Side-chain replacements in a nanobody against a methyl-accepting chemotaxis protein

Target, a methyl-accepting chemotaxis protein from Oceanospirillaceae (possibly a single domain): MSQTLHQLAAQAAQLQQALAGAADSMEQYEYNLQGIQRCAEQISKCVRMVGNNRTAALSARDTRKIMDQLESATDELMELLSK

Starting nanobody, numbered sequentially along the chain: EVQLVESGGGLVQAGDSLRLSCTASGRTSSINLMAWFRQAPGKEREFVSVIRVLTGRTDYADSVRGRFSISADSAKNTVYLQMNSLKPEDTAVYYCAVSNEFPSSGISEEDVYDHWGQGTQVTVSS

Co-folded model of the target and the binder:
Amino acid sequence: MSQTLHQLAAQAAQLQQALAGAADSMEQYEYNLQGIQRCAEQISKCVRMVGNNRTAALSARDTRKIMDQLESATDELMELLSK
Amino acid sequence: EVQLVESGGGLVQAGDSLRLSCTASGRTSSINLMAWFRQAPGKEREFVSVIRVLTGRTDYADSVRGRFSISADSAKNTVYLQMNSLKPEDTAVYYCAVSNEFPSSGISEEDVYDHWGQGTQVTVSS
Repeated sequence: MSQTLHQLAAQAAQLQQALAGAADSMEQYEYNLQGIQRCAEQISKCVRMVGNNRTAALSARDTRKIMDQLESATDELMELLSK
Repeated sequence: EVQLVESGGGLVQAGDSLRLSCTASGRTSSINLMAWFRQAPGKEREFVSVIRVLTGRTDYADSVRGRFSISADSAKNTVYLQMNSLKPEDTAVYYCAVSNEFPSSGISEEDVYDHWGQGTQVTVSS
């Protein structure tokens, strides 16, 4: 009888710890998703700025800056996706 | 709009440690870079350190690498600068700065940063 109660208490404690771990994992997952969305928004912005080049000429310096921003946002996106 | 408040400055002895904090408030959801700059009397403001808040990647000026450590608490929109082994030449006003941009280079340039704090004085006596 008391051995069964000990086993149930141990299982309850293990479940509580597993649930806390799952909650922590879900918070990290949500944060990563927000970061993924922000990277994607930056990539889309950079692509649109380059696409508008036909109607508003970009200098070589401005084009280089946009491509730098695109590269960085892509690198950060790939890093977040690897989690 | 974003507001930045630095704290933790003070007067310390050479060799001591000091930790600065900077808390962002307002429209903080778009911040990608949080950085520290410093300006010594009679000198131009110079880059100290930066953290990319989404990935946690960091970079440092050569003069502080190995002695200073930048970290962030995204839940509090706060960046920290842990300054160890302080030298008299570290004496400066330390400014917090943030950017919404995603530069792969040029992160030490002031024009990358959109918002700046008022600064906190750090004085290191010999």

All structures here were computed, and effects on binding were inferred from those models rather than measured.

Round 1. L54F changed a residue in the nanobody's CDR2 that rested against target G35. The replacement was predicted to improve binding greatly and became the baseline. The phenylalanine kept G35 and also reached target Y31, Q34, R38 and L80. Glycine has no side chain and leaves a hollow on a helix, which a flat ring probably covered better than leucine did. Elsewhere, binder N100 gained a backbone hydrogen bond to target R38, while binder S29 and P103 lost theirs to R38 and S72, respectively.

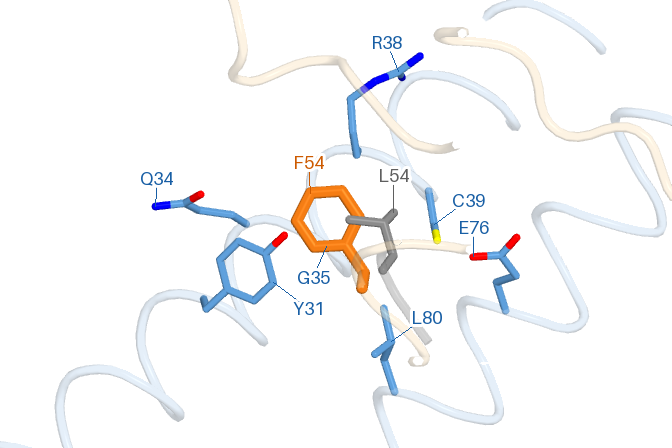
L54F near target Y31, Q34, G35, R38 and L80, with the old side chain gray, the new one orange and target residues blue. Only one of the repeated predictions is pictured each time, with dashes for its possible hydrogen bonds; the text counts only contacts that most of the models share.

Round 2. N100T, P103A and S104A altered CDR3 together. N100 made a backbone hydrogen bond to target R38, P103 grazed D68, Q69 and S72, and S104 hydrogen-bonded to D68. Predicted binding was essentially unchanged, so the baseline stayed. T100 kept the R38 bond, A103 made a backbone bond to S72, and A104 packed against E71 and S72. Binder S105 gained bonds to target D68, but binder F102 lost backbone bonds to Q69 and S72, so gains and losses may have cancelled.

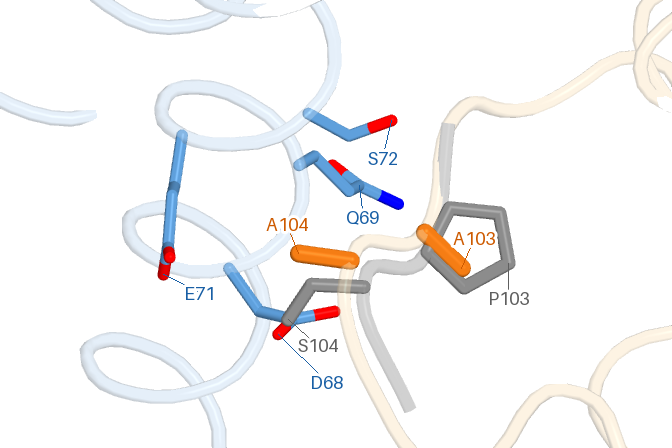
P103A and S104A beside target D68, Q69, E71 and S72.

Round 3. F54R put arginine in place of the ring that lay across target Y31, Q34, G35, R38 and L80. The calculation strongly disfavored it, and it was dropped. No reliable complex emerged, so there were no new contacts to read. A flexible, positive side chain was probably a poor cover for this patch, particularly beside the target's own positive R38.

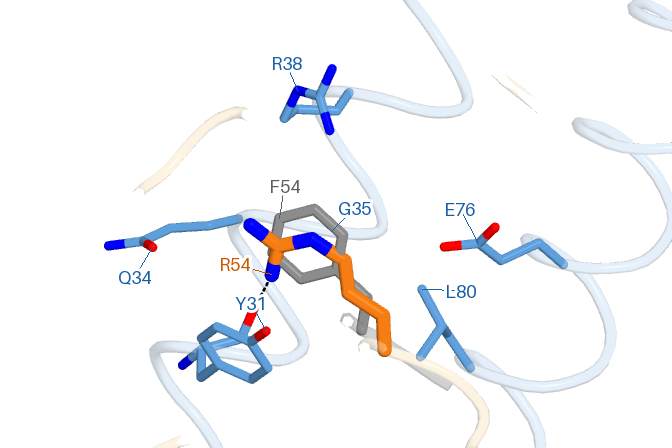
F54R with target Y31, Q34, G35, R38, E76 and L80.

Round 4. S105R lengthened a CDR3 residue that only brushed target D68. The calculation showed no clear preference, and the serine stayed. The arginine did form a salt bridge with D68. Such a pair can add little at a protein surface, because both charges must give up favorable contact with water.

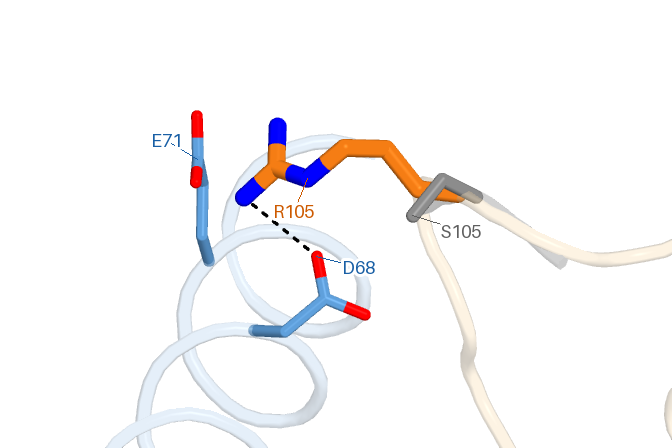
S105R near target D68 and E71.

Round 5. V53W and F54Y changed neighbors in CDR2. V53 had only slight contact with target Y31, while F54 covered the patch around G35. The pair was predicted to bind worse and was set aside. W53 made a backbone hydrogen bond to Y31, and Y54 touched the same residues as the phenylalanine. These contacts did not explain the decline, and neither replacement could be blamed alone.

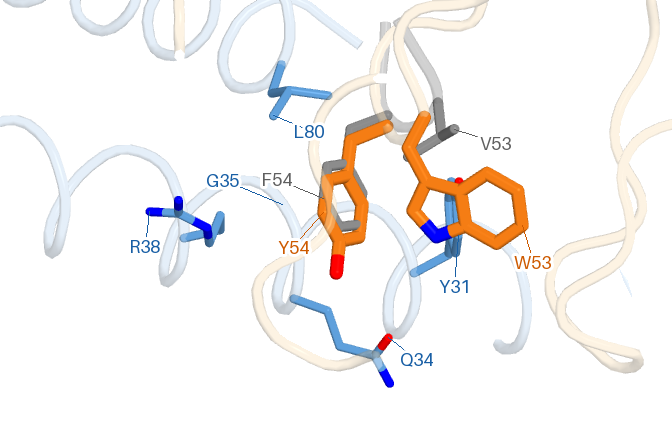
V53W and F54Y alongside target Y31, Q34, G35, R38 and L80.

Round 6. F54M exchanged the ring over target G35 and its neighbors for a slender, nonpolar chain. This was predicted to impair binding severely, and F54 was retained. The model gave no dependable placement of the nanobody. Hydrophobicity alone was apparently insufficient here, and methionine may have been too flexible to stand in for a ring or even for the branched leucine.

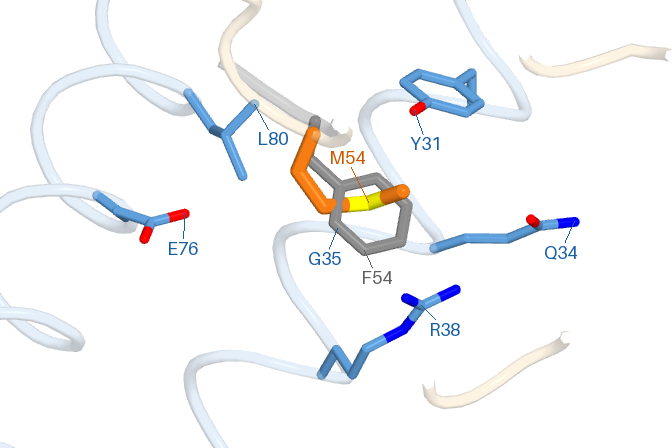
F54M among target Y31, Q34, G35, R38, E76 and L80.

Round 7. T55E introduced a negative charge at a CDR2 position that packed against target E76, E79 and L80. The variant was predicted to bind far worse and was discarded. Its position on the target became uncertain. The likely cause was repulsion, since a small neutral residue had given way to a glutamate facing the target's own glutamates.

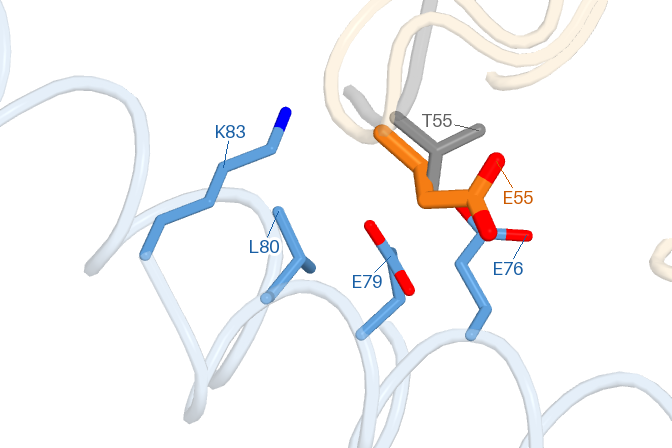
T55E next to target E76, E79, L80 and K83.

Round 8. N32P in CDR1 was combined with P103A and S104A. N32 hydrogen-bonded to target E76, P103 lightly touched D68, Q69 and S72, and S104 bonded to D68. The calculation favored the combination, which became the baseline. P32 only skimmed R38, A103 made a backbone bond to S72, and A104 kept the backbone bond to D68 while packing on E71 and S72. Binder S30 gained a hydrogen bond and packing with target Q34, and binder R52 packed against E76. Binder F54 lost Y31, Q34 and L80 but still lay on G35 and R38. The same alanines had brought no net gain alongside N100T in round 2, so proline may have helped by stiffening CDR1, but it was never tested alone.

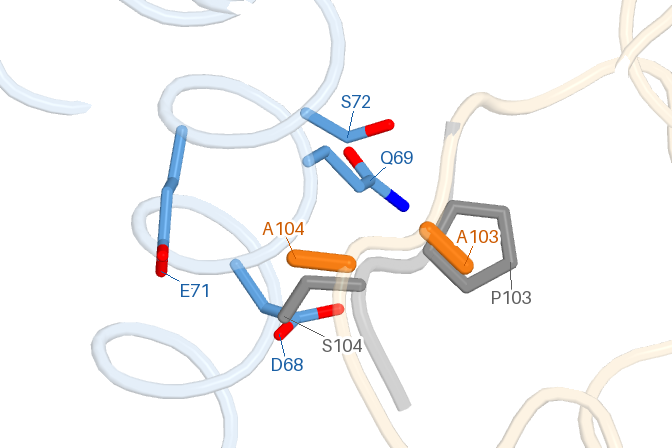
P103A and S104A with target D68, Q69, E71 and S72.

Round 9. A103G removed the methyl group from a binder residue whose backbone hydrogen-bonded to target S72. Predicted binding was greatly impaired, and the alanine was kept. No convincing bound arrangement remained. Glycine can make the same backbone bond, so the problem may have been loop flexibility: both alanine and the original proline restrict the backbone more.

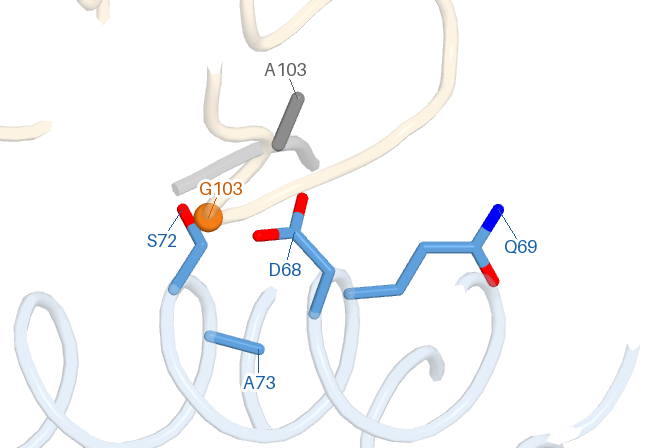
A103G laid onto the baseline's pose, near target D68, Q69, S72 and A73.

Round 10. S29G, F54R and F102Y changed all three CDRs. S29 grazed target R38, and F54 rested on G35 and R38. F102 nestled among target R38, C39, Q42, S72, A73 and E76, with a backbone bond to Q42. The set was strongly disfavored by the calculation and went no further. It yielded no trustworthy complex. F54R had done the same alone in round 3 and may have been sufficient here, leaving the other replacements unjudged.

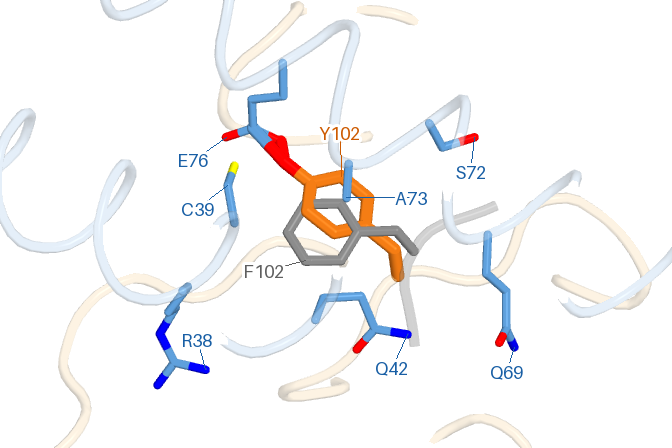
F102Y surrounded by target R38, C39, Q42, Q69, S72, A73 and E76.

Round 11. A104Y placed a large ring where the binder's alanine packed on target E71 and S72 and made a backbone bond to D68. The variant was predicted to bind about as well as the baseline, which was left in place. The tyrosine kept those contacts and added packing on D68 and D75. Binder R57 gained a salt bridge to target D75 but lost packing on E79. There seemed to be room at position 104, with little reward for filling it.

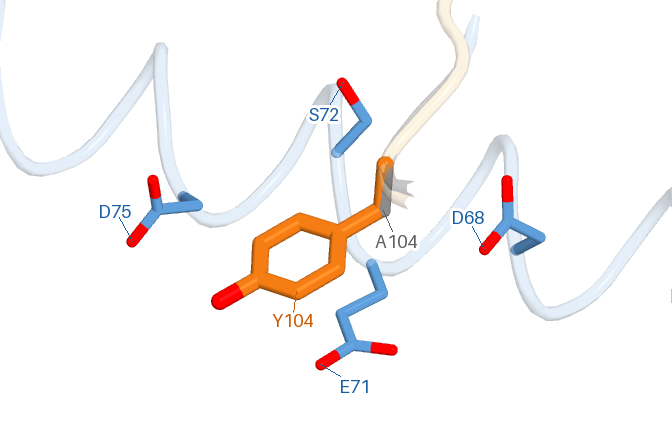
A104Y against target D68, E71, S72 and D75.

Round 12. E101D and S105R were made together in CDR3. E101 had a hydrogen bond to target Q42 and a salt bridge to K45, while S105 hydrogen-bonded to D68. The pair was predicted to improve binding and was adopted as the baseline. The shorter D101 preserved the glutamate's interactions and also packed on Q69. R105 kept the backbone bond to D68 and formed salt bridges with D68 and E71. Each charge thus faced its opposite, a plausible source of the gain. S105R alone had made no difference on an earlier baseline, however, so the credit could not be divided.

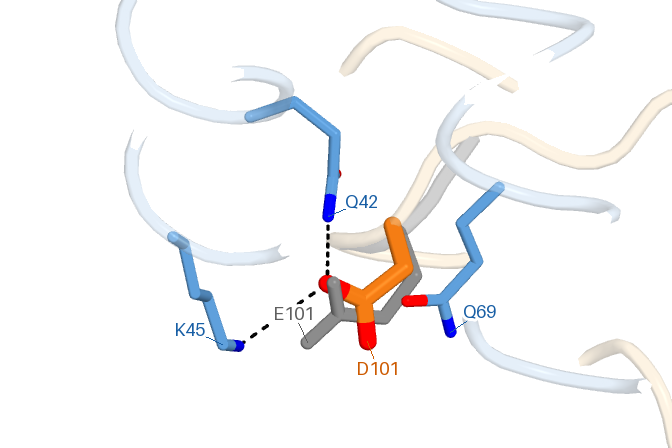
E101D beside target Q42, K45 and Q69.

Round 13. F102L shrank the binder side chain seated among target R38, C39, Q42, S72, A73 and E76. The calculation disfavored this heavily, and the baseline stood. Leucine still touched C39, Q42 and A73 and kept the backbone bond to Q42, but no longer packed on R38, S72 or E76. Binder S30 also lost its backbone bond to target R38. Leucine probably underfilled a site between the target's helices that the ring had spanned.

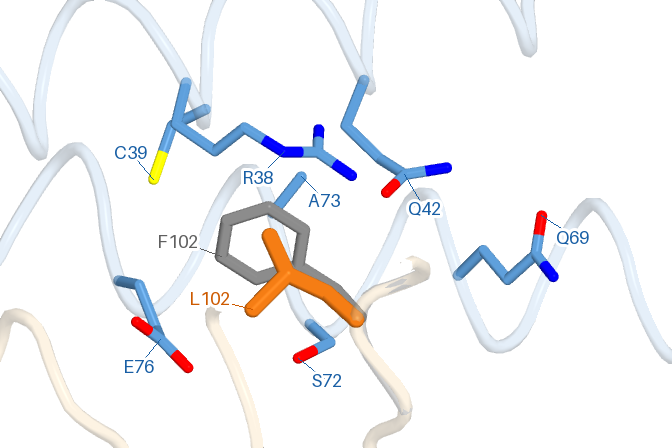
F102L amid target R38, C39, Q42, S72, A73 and E76.

Round 14. S29K, V53P and A103L were introduced together. S29 made only glancing contact with target R38, V53 had no consistent partner, and A103 bonded through its backbone to S72. The variant was predicted to bind much worse and was not kept. The model could not place it with confidence. Lysine near the positive R38, proline distorting CDR2 and leucine crowding the target helix were all possible causes, and this round could not separate them.

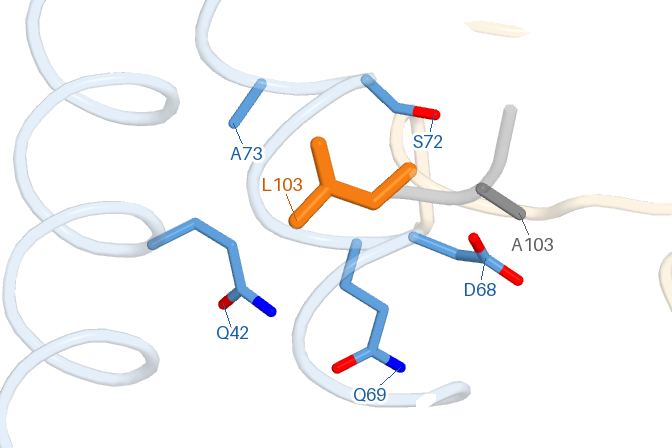
A103L near target Q42, D68, Q69, S72 and A73.

Round 15. F102W enlarged the binder's ring in the site lined by target R38, C39, Q42, S72, A73 and E76. A large loss of binding was predicted, so phenylalanine stayed. No well-defined complex was obtained. Taken with the leucine result, this suggested a closely fitted site, with tryptophan too bulky and leucine too small.

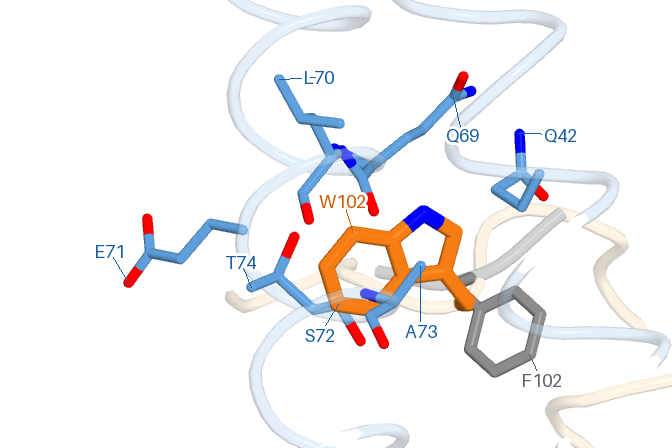
F102W laid onto the baseline's pose, near target Q42, Q69, S72 and A73.

Round 16. R57Q and R105K replaced binder arginines. R57 in CDR2 formed a salt bridge with target E79, and R105 paired with D68 and E71. Together the replacements were predicted to impair binding sharply, and both were rejected. The bound arrangement was no longer reliable. Glutamine removed a positive charge, and lysine may have bridged neighboring acids less well than arginine's broad tip, but their separate effects remained unknown.

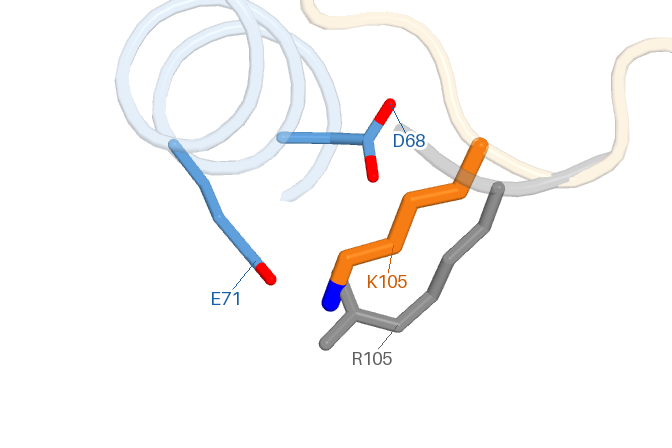
R105K laid onto the baseline's pose, beside target D68 and E71.

Round 17. T55A and F102S trimmed the binder residue that rested on target E76, E79 and L80 and the ring that sat by C39 and A73. The calculation strongly disfavored the pair, leaving the baseline unchanged. It found no credible placement. Given the cost of F102L, the still smaller serine was the likelier cause, although T55A was not tested separately.

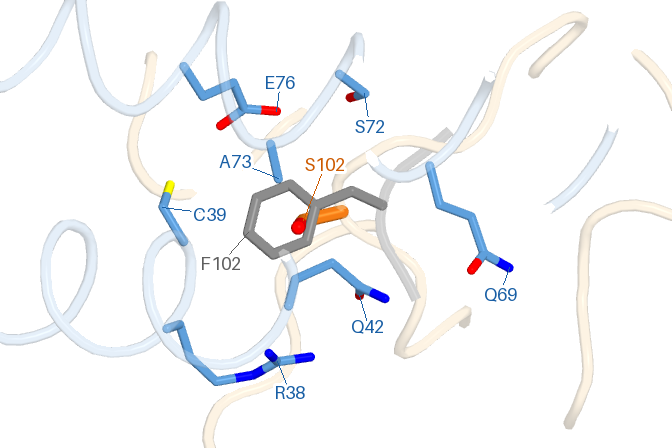
F102S laid onto the baseline's pose, among target R38, C39, Q42, S72, A73 and E76.

Round 18. A103R put a long, charged side chain on the binder residue whose backbone bonded to target S72. This variant was predicted to bind far worse and was not carried forward. Its complex was too uncertain to interpret. Although acidic target residues lay nearby, arginine probably lacked room where the loop ran so close to the helix.

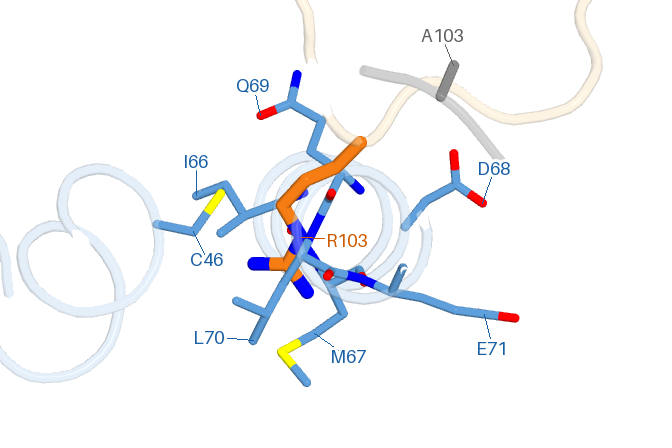
A103R laid onto the baseline's pose, near target C46, I66, M67, D68, Q69, L70 and E71.

The best design overall was the baseline from round 12, carrying N32P, L54F, E101D, P103A, S104A and S105R. It was predicted to bind far better than the starting nanobody, and its modelled interface was a confident one.

Final sequence: EVQLVESGGGLVQAGDSLRLSCTASGRTSSIPLMAWFRQAPGKEREFVSVIRVFTGRTDYADSVRGRFSISADSAKNTVYLQMNSLKPEDTAVYYCAVSNDFAARGISEEDVYDHWGQGTQVTVSS

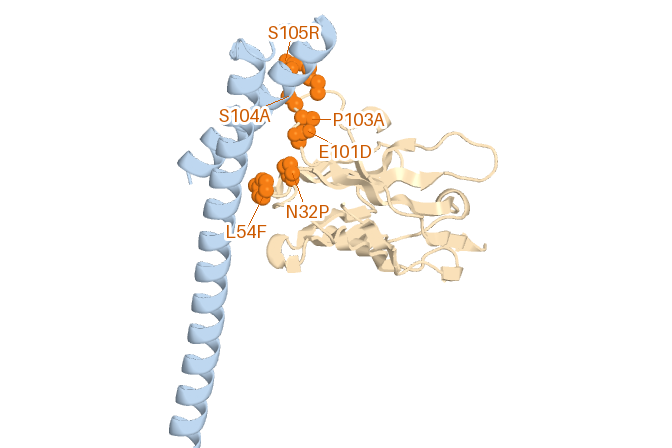
The whole final complex, with the target pale blue, the nanobody pale orange and side chains that differ from the start as orange spheres.

Against this helical target, the predictions favored an interface built on phenylalanines at binder positions 54 and 102. F54 covered target G35 and R38, and F102 filled the site bounded by R38, C39, Q42, S72, A73 and E76. Methionine or arginine at 54 and leucine or tryptophan at 102 were strongly disfavored, while tyrosine was tried at either only in combinations.

Around these rings, the favored design matched the target's charges. Binder R52 paired with target E76, R57 with E79, R105 with D68 and E71, and D101 with K45. An added salt bridge did not by itself guarantee a predicted gain, and an acid in place of the small, neutral T55 was strongly disfavored beside target E76 and E79.

The predictions also favored a compact residue at binder position 103, with alanine supporting a backbone bond to target S72 and both glycine and arginine to be avoided. Position 104 was more tolerant, accepting alanine or tyrosine. Proline at 32 belonged to a favored combination, though its own contribution remained unresolved.